# A helical minibinder against TsaE

The binder covers a patch of TsaE, a tRNA threonylcarbamoyladenosine biosynthesis protein, here from Bacteroidota. The patch spans exposed strands, nearby loops and a helical stretch, with a hydrophobic center and glutamates around the rim. The structures are models, and every effect on binding is a computed judgment of the modelled interface, not a measurement.

Target sequence: MKKVFSRVSLNDMTMVADFLATLAEKRAVFAFYGPMGSGKTTLIGKMIRIMLQQELDVTSPTFALINVYEAAKPVYHFDCYRIEKPEEALNAGIEEMLYSNAVCLIEWPEKIEALLPKNLITITLSSSDDESFRHIEINIPDHD

Starting binder, 75 residues: MKKEEEKKELEELLEEIAKKFKADDELKEKIERIMKRPAPFFRFQYRYLKGKGKSLDEILDAFYFIFIQVIKQNQ

Here is the predicted structure of the unmutated complex.
């Protein structure tokens, strides 16, 4: 299934985040594609606030690779930007994380493309006709 | 054997964090509660930073930052 949100403003991202948080009740791995500044961390932050039912600051985990949040189940926010080789993640045991019962929210997933599960949800953020708006495409694979 | 050695390394990491940041008993207890959770996250994070060649001091800073963030979630 494919879900498309066109001309999404910053304020409208709450609706997209709500949809994604609903999917996270039954799906585990979410990969966020888009250039720097496309709104990936903003969207992830709104999703996390919904899942925790809590207002908190969410920043990209850059240096540390991963932040953890405690919703009904663990939420792992990965920022793979600084991964140079997929072996860095593989040797650290990323498969245990990706196949756990946690929700995994992954920025820069192309850095570990070969390690990602095939049934993941992909979210692609791109510019709309105005840089204040985003085109957001969500690909939801059928049953595993 | 590697899992047992790794568990000991993580426990030593907690003690080093407490020492470096002069954690009082209250803060140390909060960190221990966080570390008692099922912890594929902590093993992953430790292995990743160690594999990137980070120093013990850099690893301690990264873990302390995470603990402060988690503690703030529960306030």

The binder's second helix makes most of the contacts, while its third reaches the target's strand at V68 to E70. Substitutions always refer to the binder. Each design is compared with the baseline, the best design so far.

## The face of helix 2

Q: Binder R47 rests on target A92 and hydrogen-bonds to its backbone, while binder Y48 lies against target L65 and E88. What does R47→L + Y48→A do?

A: The design is predicted to bind far worse, and the model cannot place it reliably. Leucine has no side-chain hydrogen-bond donor and alanine leaves a gap where the ring was. Either loss could be responsible.

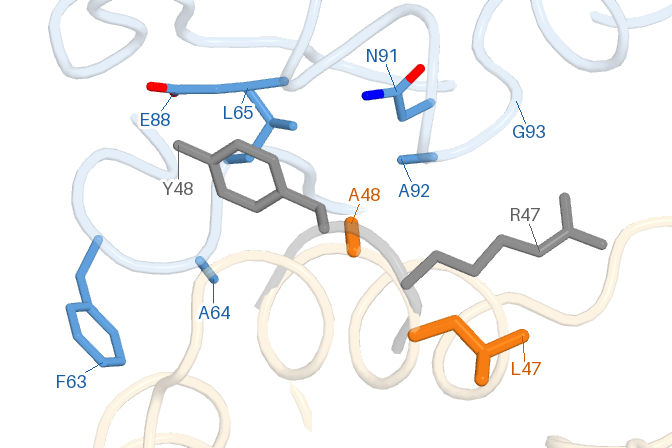
R47→L + Y48→A laid onto the baseline pose near target L65, E88 and A92, with old side chains gray, new ones orange and target residues blue. In every panel, a dashed line is a polar contact in that particular model; only those that persist from model to model count as bonds in the text.

Q: Binder P40 touches target E96 and M97. Binder K52 forms a salt bridge with target E88 and a hydrogen bond to the R82 backbone, and K54, in the binder's following loop, contacts target F63. How does P40→Y + K52→I + K54→M fare?

A: It scores below the baseline, with no dependable binding pose. A lost charge pair at 52 or crowding at 40 are plausible causes.

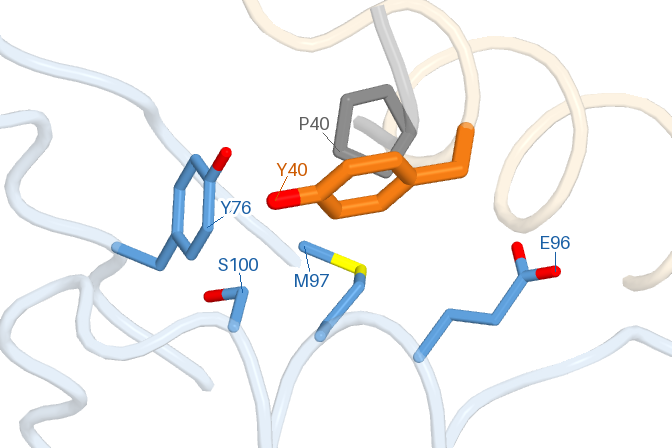
P40→Y beside target Y76, E96 and M97.

Q: Binder F41 sits on target I66, V68, Y76 and M97, K54 meets target F63, and I34 has no stable contact. What follows from I34→V + F41→A + K54→F?

A: The set is predicted to be tolerated, but the baseline stays. A41 keeps only target Y76, F54 still meets F63, and V34 makes no lasting contact. Binder F44 gains target A89 and binder K52 pairs with E84, which may offset the missing ring.

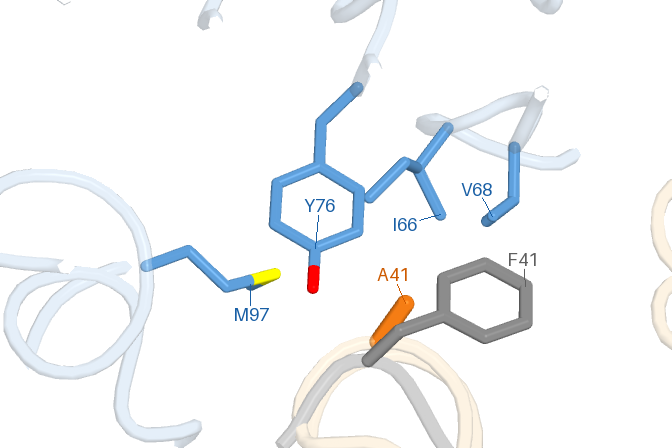
F41→A with target I66, V68, Y76 and M97.

Q: Binder P40 lies against target E96 and M97, and binder R43 forms a salt bridge with E96. What about P40→Q + R43→Y?

A: The calculation disfavors the pair and leaves its placement uncertain. Tyrosine cannot replace the positive charge facing the glutamate, though losing the compact proline may also matter.

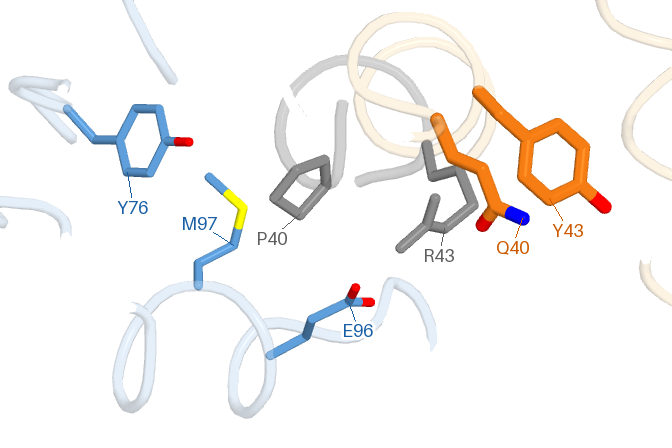
P40→Q + R43→Y laid onto the baseline pose near target Y76, E96 and M97.

Q: Binder Q45 touches target A64 and hydrogen-bonds to its backbone, and binder K52 pairs with target E88. How does Q45→W + K52→R compare?

A: It is predicted to bind worse, and no trustworthy pose emerges. Arginine keeps the charge, so a bulky tryptophan replacing a polar contact is the more obvious suspect, although neither is tested alone.

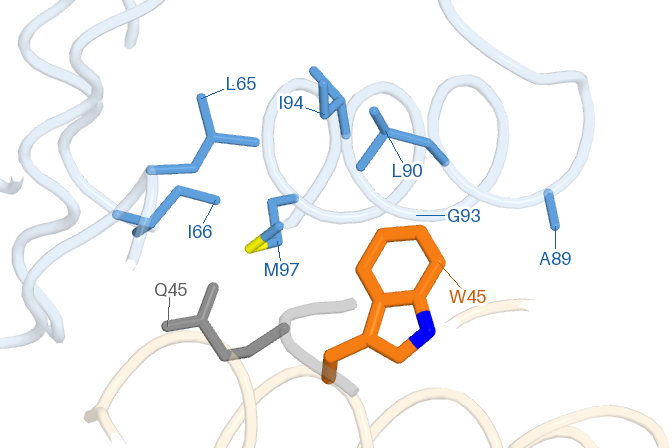
Q45→W with target L65, I66, I94 and M97.

Q: Binder F41 covers the hydrophobic patch around target V68 and Y76, and binder R47 bonds to the backbone of target A92. What happens with F41→S + R47→T?

A: The pair is predicted to be damaging, and the model settles on no clear complex. Since alanine at 41 is tolerated in another combination, size alone seems an unlikely cause. Serine's polarity or threonine's short reach may be to blame.

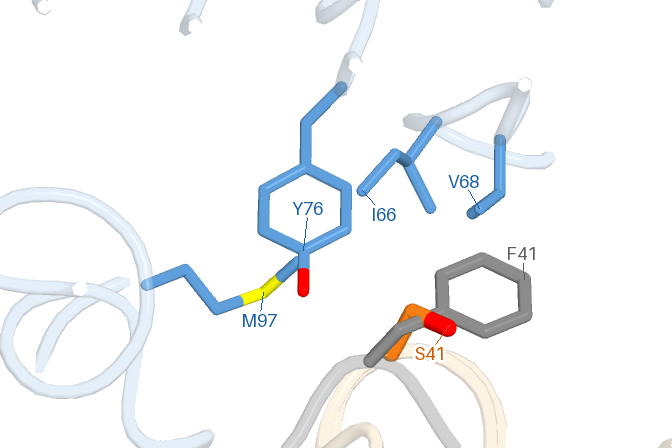
F41→S with target I66, V68, Y76 and M97.

Q: Binder D25, early in helix 2, has no lasting target contact, while F41 meets target I66, V68, Y76 and M97. What is the effect of D25→P + F41→Y?

A: The design is predicted to bind better, and both substitutions enter the baseline. Y41 stays on target V68, Y76 and M97, and the backbones of binder K72 and N74 take over from Q73 in bonding to target Q54. Tyrosine may suit a hydrophobic patch with a polar edge, while proline, still out of contact, may steady the start of the helix. Their shares cannot be separated.

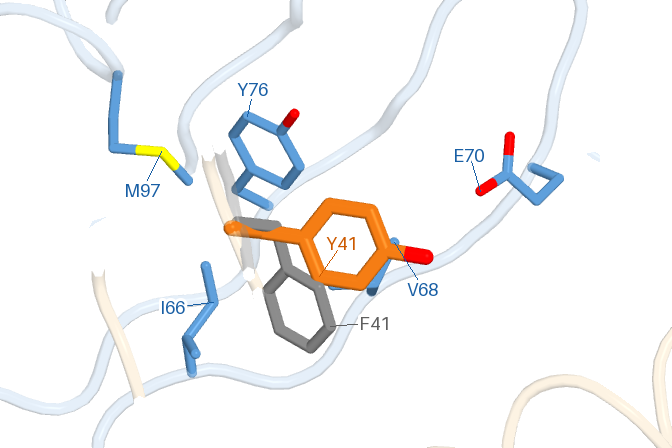
F41→Y with target I66, V68, E70, Y76 and M97.

Q: Binder Y41 contacts target V68, Y76 and M97, and F44 nestles among target L65, F78, A92, G93, I94 and M97. With K52 paired to target E88, how does Y41→W + F44→L + K52→R do?

A: It scores below the baseline. W41 loses target M97, L44 trades L65 for I66, and R52 keeps the salt bridge but packs less against E88. The larger ring at 41 may fit poorly, but any of these could contribute.

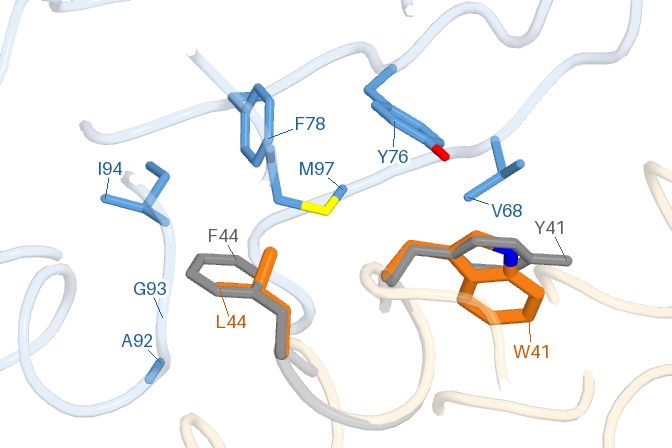
Y41→W + F44→L with target V68, Y76, F78, I94 and M97.

Q: Binder R43 forms a salt bridge with target E96. What does R43→F do by itself?

A: It is predicted to bind worse. F43 only grazes target A92, the binder shifts, and its Y41 leaves target Y76 and M97. The charge pair probably helps hold the helix in position, consistent with the earlier design carrying tyrosine here.

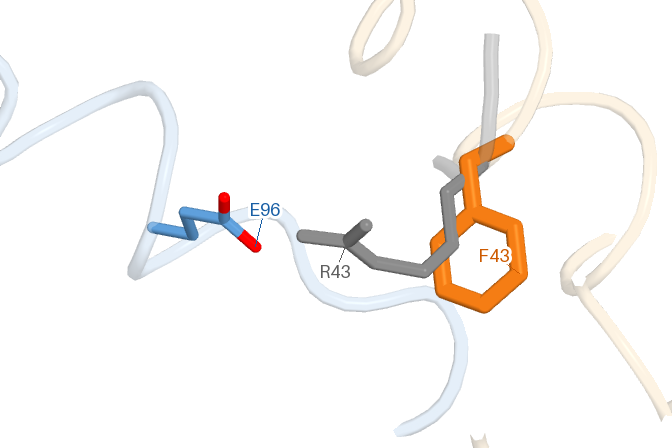
R43→F beside target E96.

## Helix 3 and the hydrophobic center

Q: Binder Q73, in helix 3, lies on target L52 and Y69 and hydrogen-bonds to the backbone of V68 and E70. How does Q73→R fare?

A: The calculation disfavors it. R73 keeps target V68 and Y69 and reaches Q54, L56 and N67, but gives up L52 and the E70 backbone bond. Glutamine's amide can both donate and accept hydrogen bonds, which likely suits a strand edge better than arginine's donor-only group.

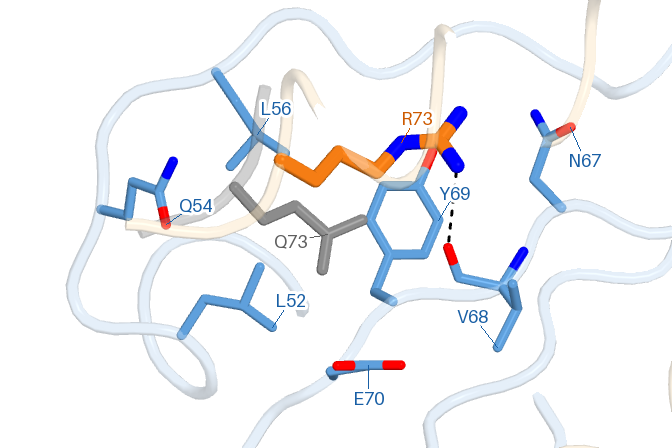
Q73→R with target L52, L56, N67, V68, Y69 and E70.

Q: Binder F65, also in helix 3, makes no consistent contact with the target. What comes of F65→N?

A: It is predicted to be advantageous and joins the baseline. N65 makes no steady contact either, and binder Y41 and Q75 lose target M97 and E70, respectively. The contacts do not explain the gain.

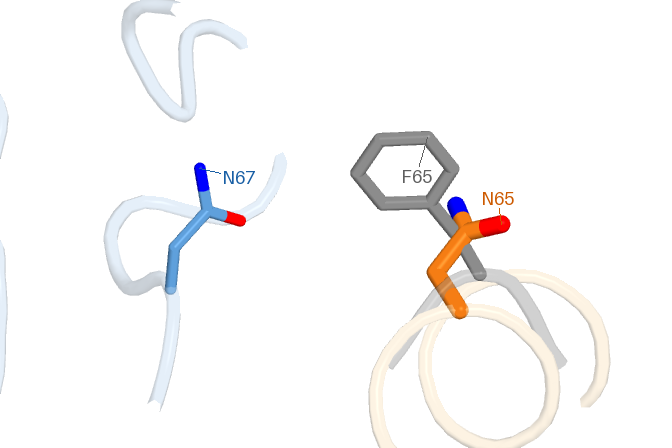
F65→N near target N67.

Q: Back on helix 2, binder F44 occupies the hollow lined by target L65, I66, F78, A92, G93, I94 and M97. What does F44→L do alone?

A: It scores about level with the baseline and is not kept. Leucine retains all these neighbors except L65, so the hollow seems to accept a sizeable hydrophobe without a ring. In the earlier triple substitution, that points toward W41 or R52 as the trouble.

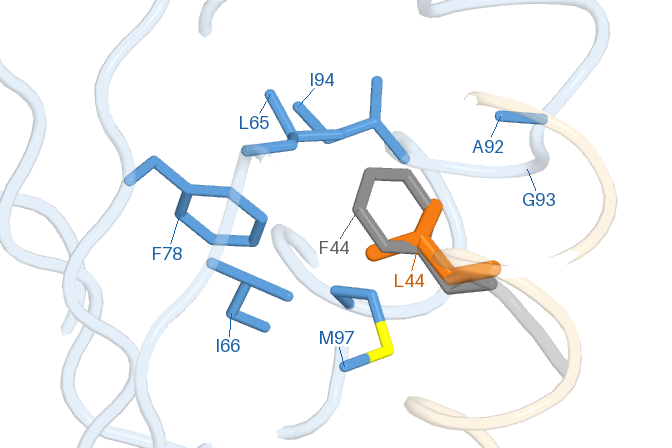
F44→L among target L65, I66, F78, I94 and M97.

## The strand edge and its neighbors

Q: Binder L49 brushes target F63 and A64, Q73 bonds to the target backbone at V68 and E70, and N74 hydrogen-bonds to target Q54. What results from L49→M + Q73→G + N74→E?

A: Predicted binding is far worse. M49 has no stable contact, G73 only skims the surface, and E74 lies against target E70. Stripping away the glutamine and bringing like charges together could both be costly.

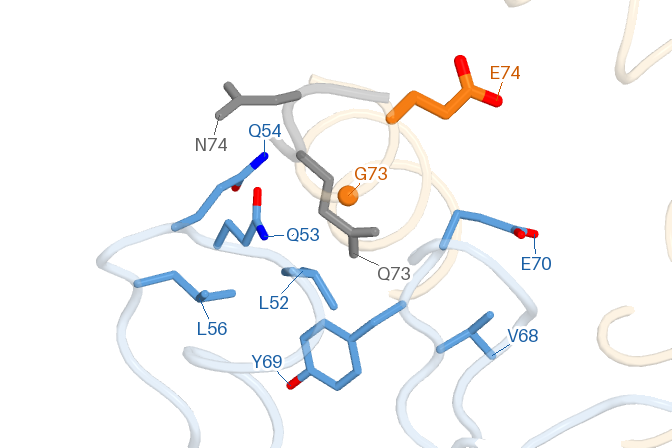
Q73→G + N74→E with target L52, Q54, V68, Y69 and E70.

Q: Binder N74 rests on target Q54, bonding through both side chain and backbone. How does N74→D compare?

A: It scores below the baseline, and D74 holds no regular contact. Aspartate is nearly the same shape as asparagine, so its negative charge, not far from target E70, is a likely cause.

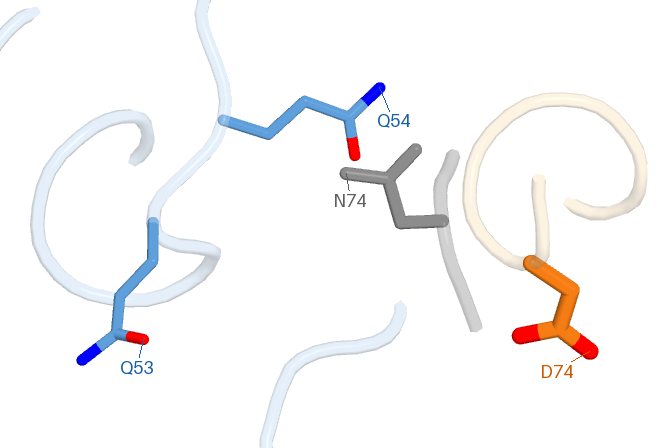
N74→D near target Q53 and Q54.

Q: Binder R47 rests on target A92, L49 lightly touches target F63 and A64, and Q69 hydrogen-bonds to target N67 and the V68 backbone. What about R47→Q + L49→F + Q69→R?

A: The design is predicted to bind far worse. Q47 stays on target A92 and F49 meets A64. R69 keeps target N67 but loses the V68 backbone bond, and binder Y41 loses a hydrogen bond to target E70. As at 73, arginine may be a poor match for the strand edge, though the other substitutions could share the blame.

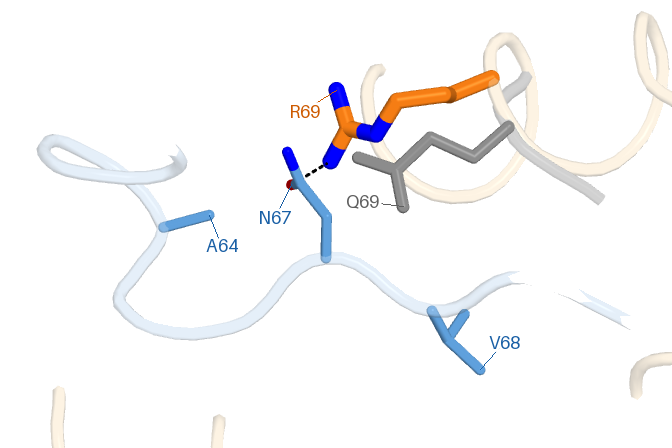
Q69→R with target A64, N67 and V68.

Q: Binder P38 in helix 2 and I66 in helix 3 have no steady target contacts, while N74 bonds to target Q54. How does P38→F + I66→T + N74→M fare?

A: The calculation favors it, and it becomes the baseline. F38 spreads over target V68, Y69, E70, P74 and Y76, T66 grazes V68, and uncharged M74 moves from Q54 to E70. Binder R33 and R37 also gain salt bridges to target E70. The added aromatic packing is a likely contributor, although no design isolates it.

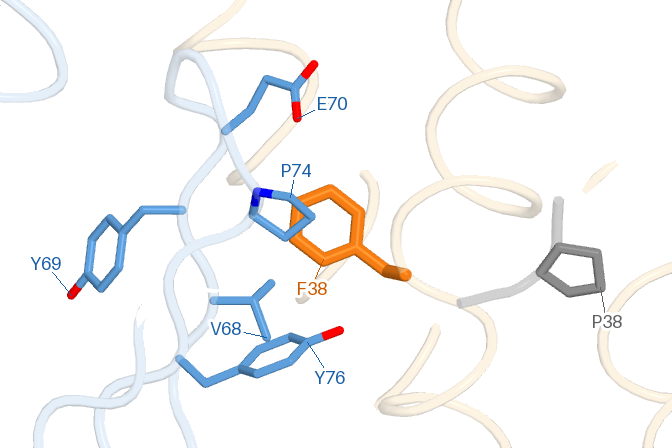
P38→F with the earlier binder laid onto the new pose, beside target V68, Y69, E70, P74 and Y76.

## The resulting interface

The best design carries D25→P + P38→F + F41→Y + F65→N + I66→T + N74→M. It is predicted to bind far better than the start, with a confidently modelled interface.

Final sequence: MKKEEEKKELEELLEEIAKKFKADPELKEKIERIMKRFAPYFRFQYRYLKGKGKSLDEILDAFYNTFIQVIKQMQ

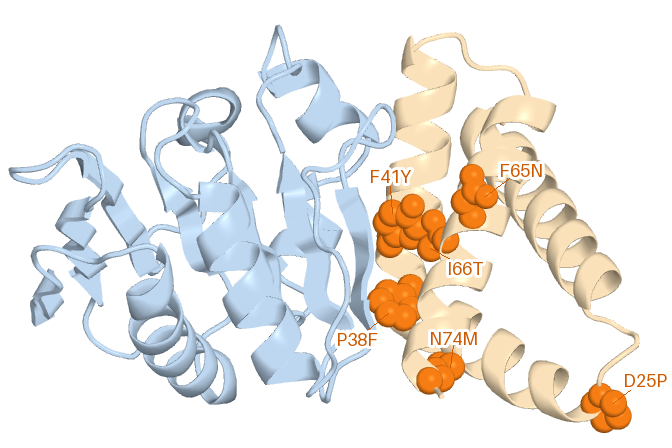
The whole final complex, with the target pale blue, the binder pale orange and side chains that differ from the start as orange spheres.

The predictions favor a hydrophobic face on helix 2. Binder F38 and Y41 cover the strand surface around target V68 and Y76, phenylalanine or leucine at 44 fills the hollow by target I94 and M97, and Y48 lies on target L65.

Around that center, they favor positive side chains facing the target's glutamates: binder R33 and R37 at E70, R43 at E96 and K52 at E88. Binder R47 meets the backbone of target A92, and every design replacing it scores lower, though always alongside other substitutions. On helix 3, the calculations prefer glutamine at 73, and possibly 69, along the target's strand, with an uncharged residue at 74 and asparagine over phenylalanine at 65.

The clearest things to avoid, by these predictions, are phenylalanine at 43, arginine at 73 and a negative charge at 74. Larger residues at 40 and tryptophan at 41 or 45 are also suspect, but appear only in combinations.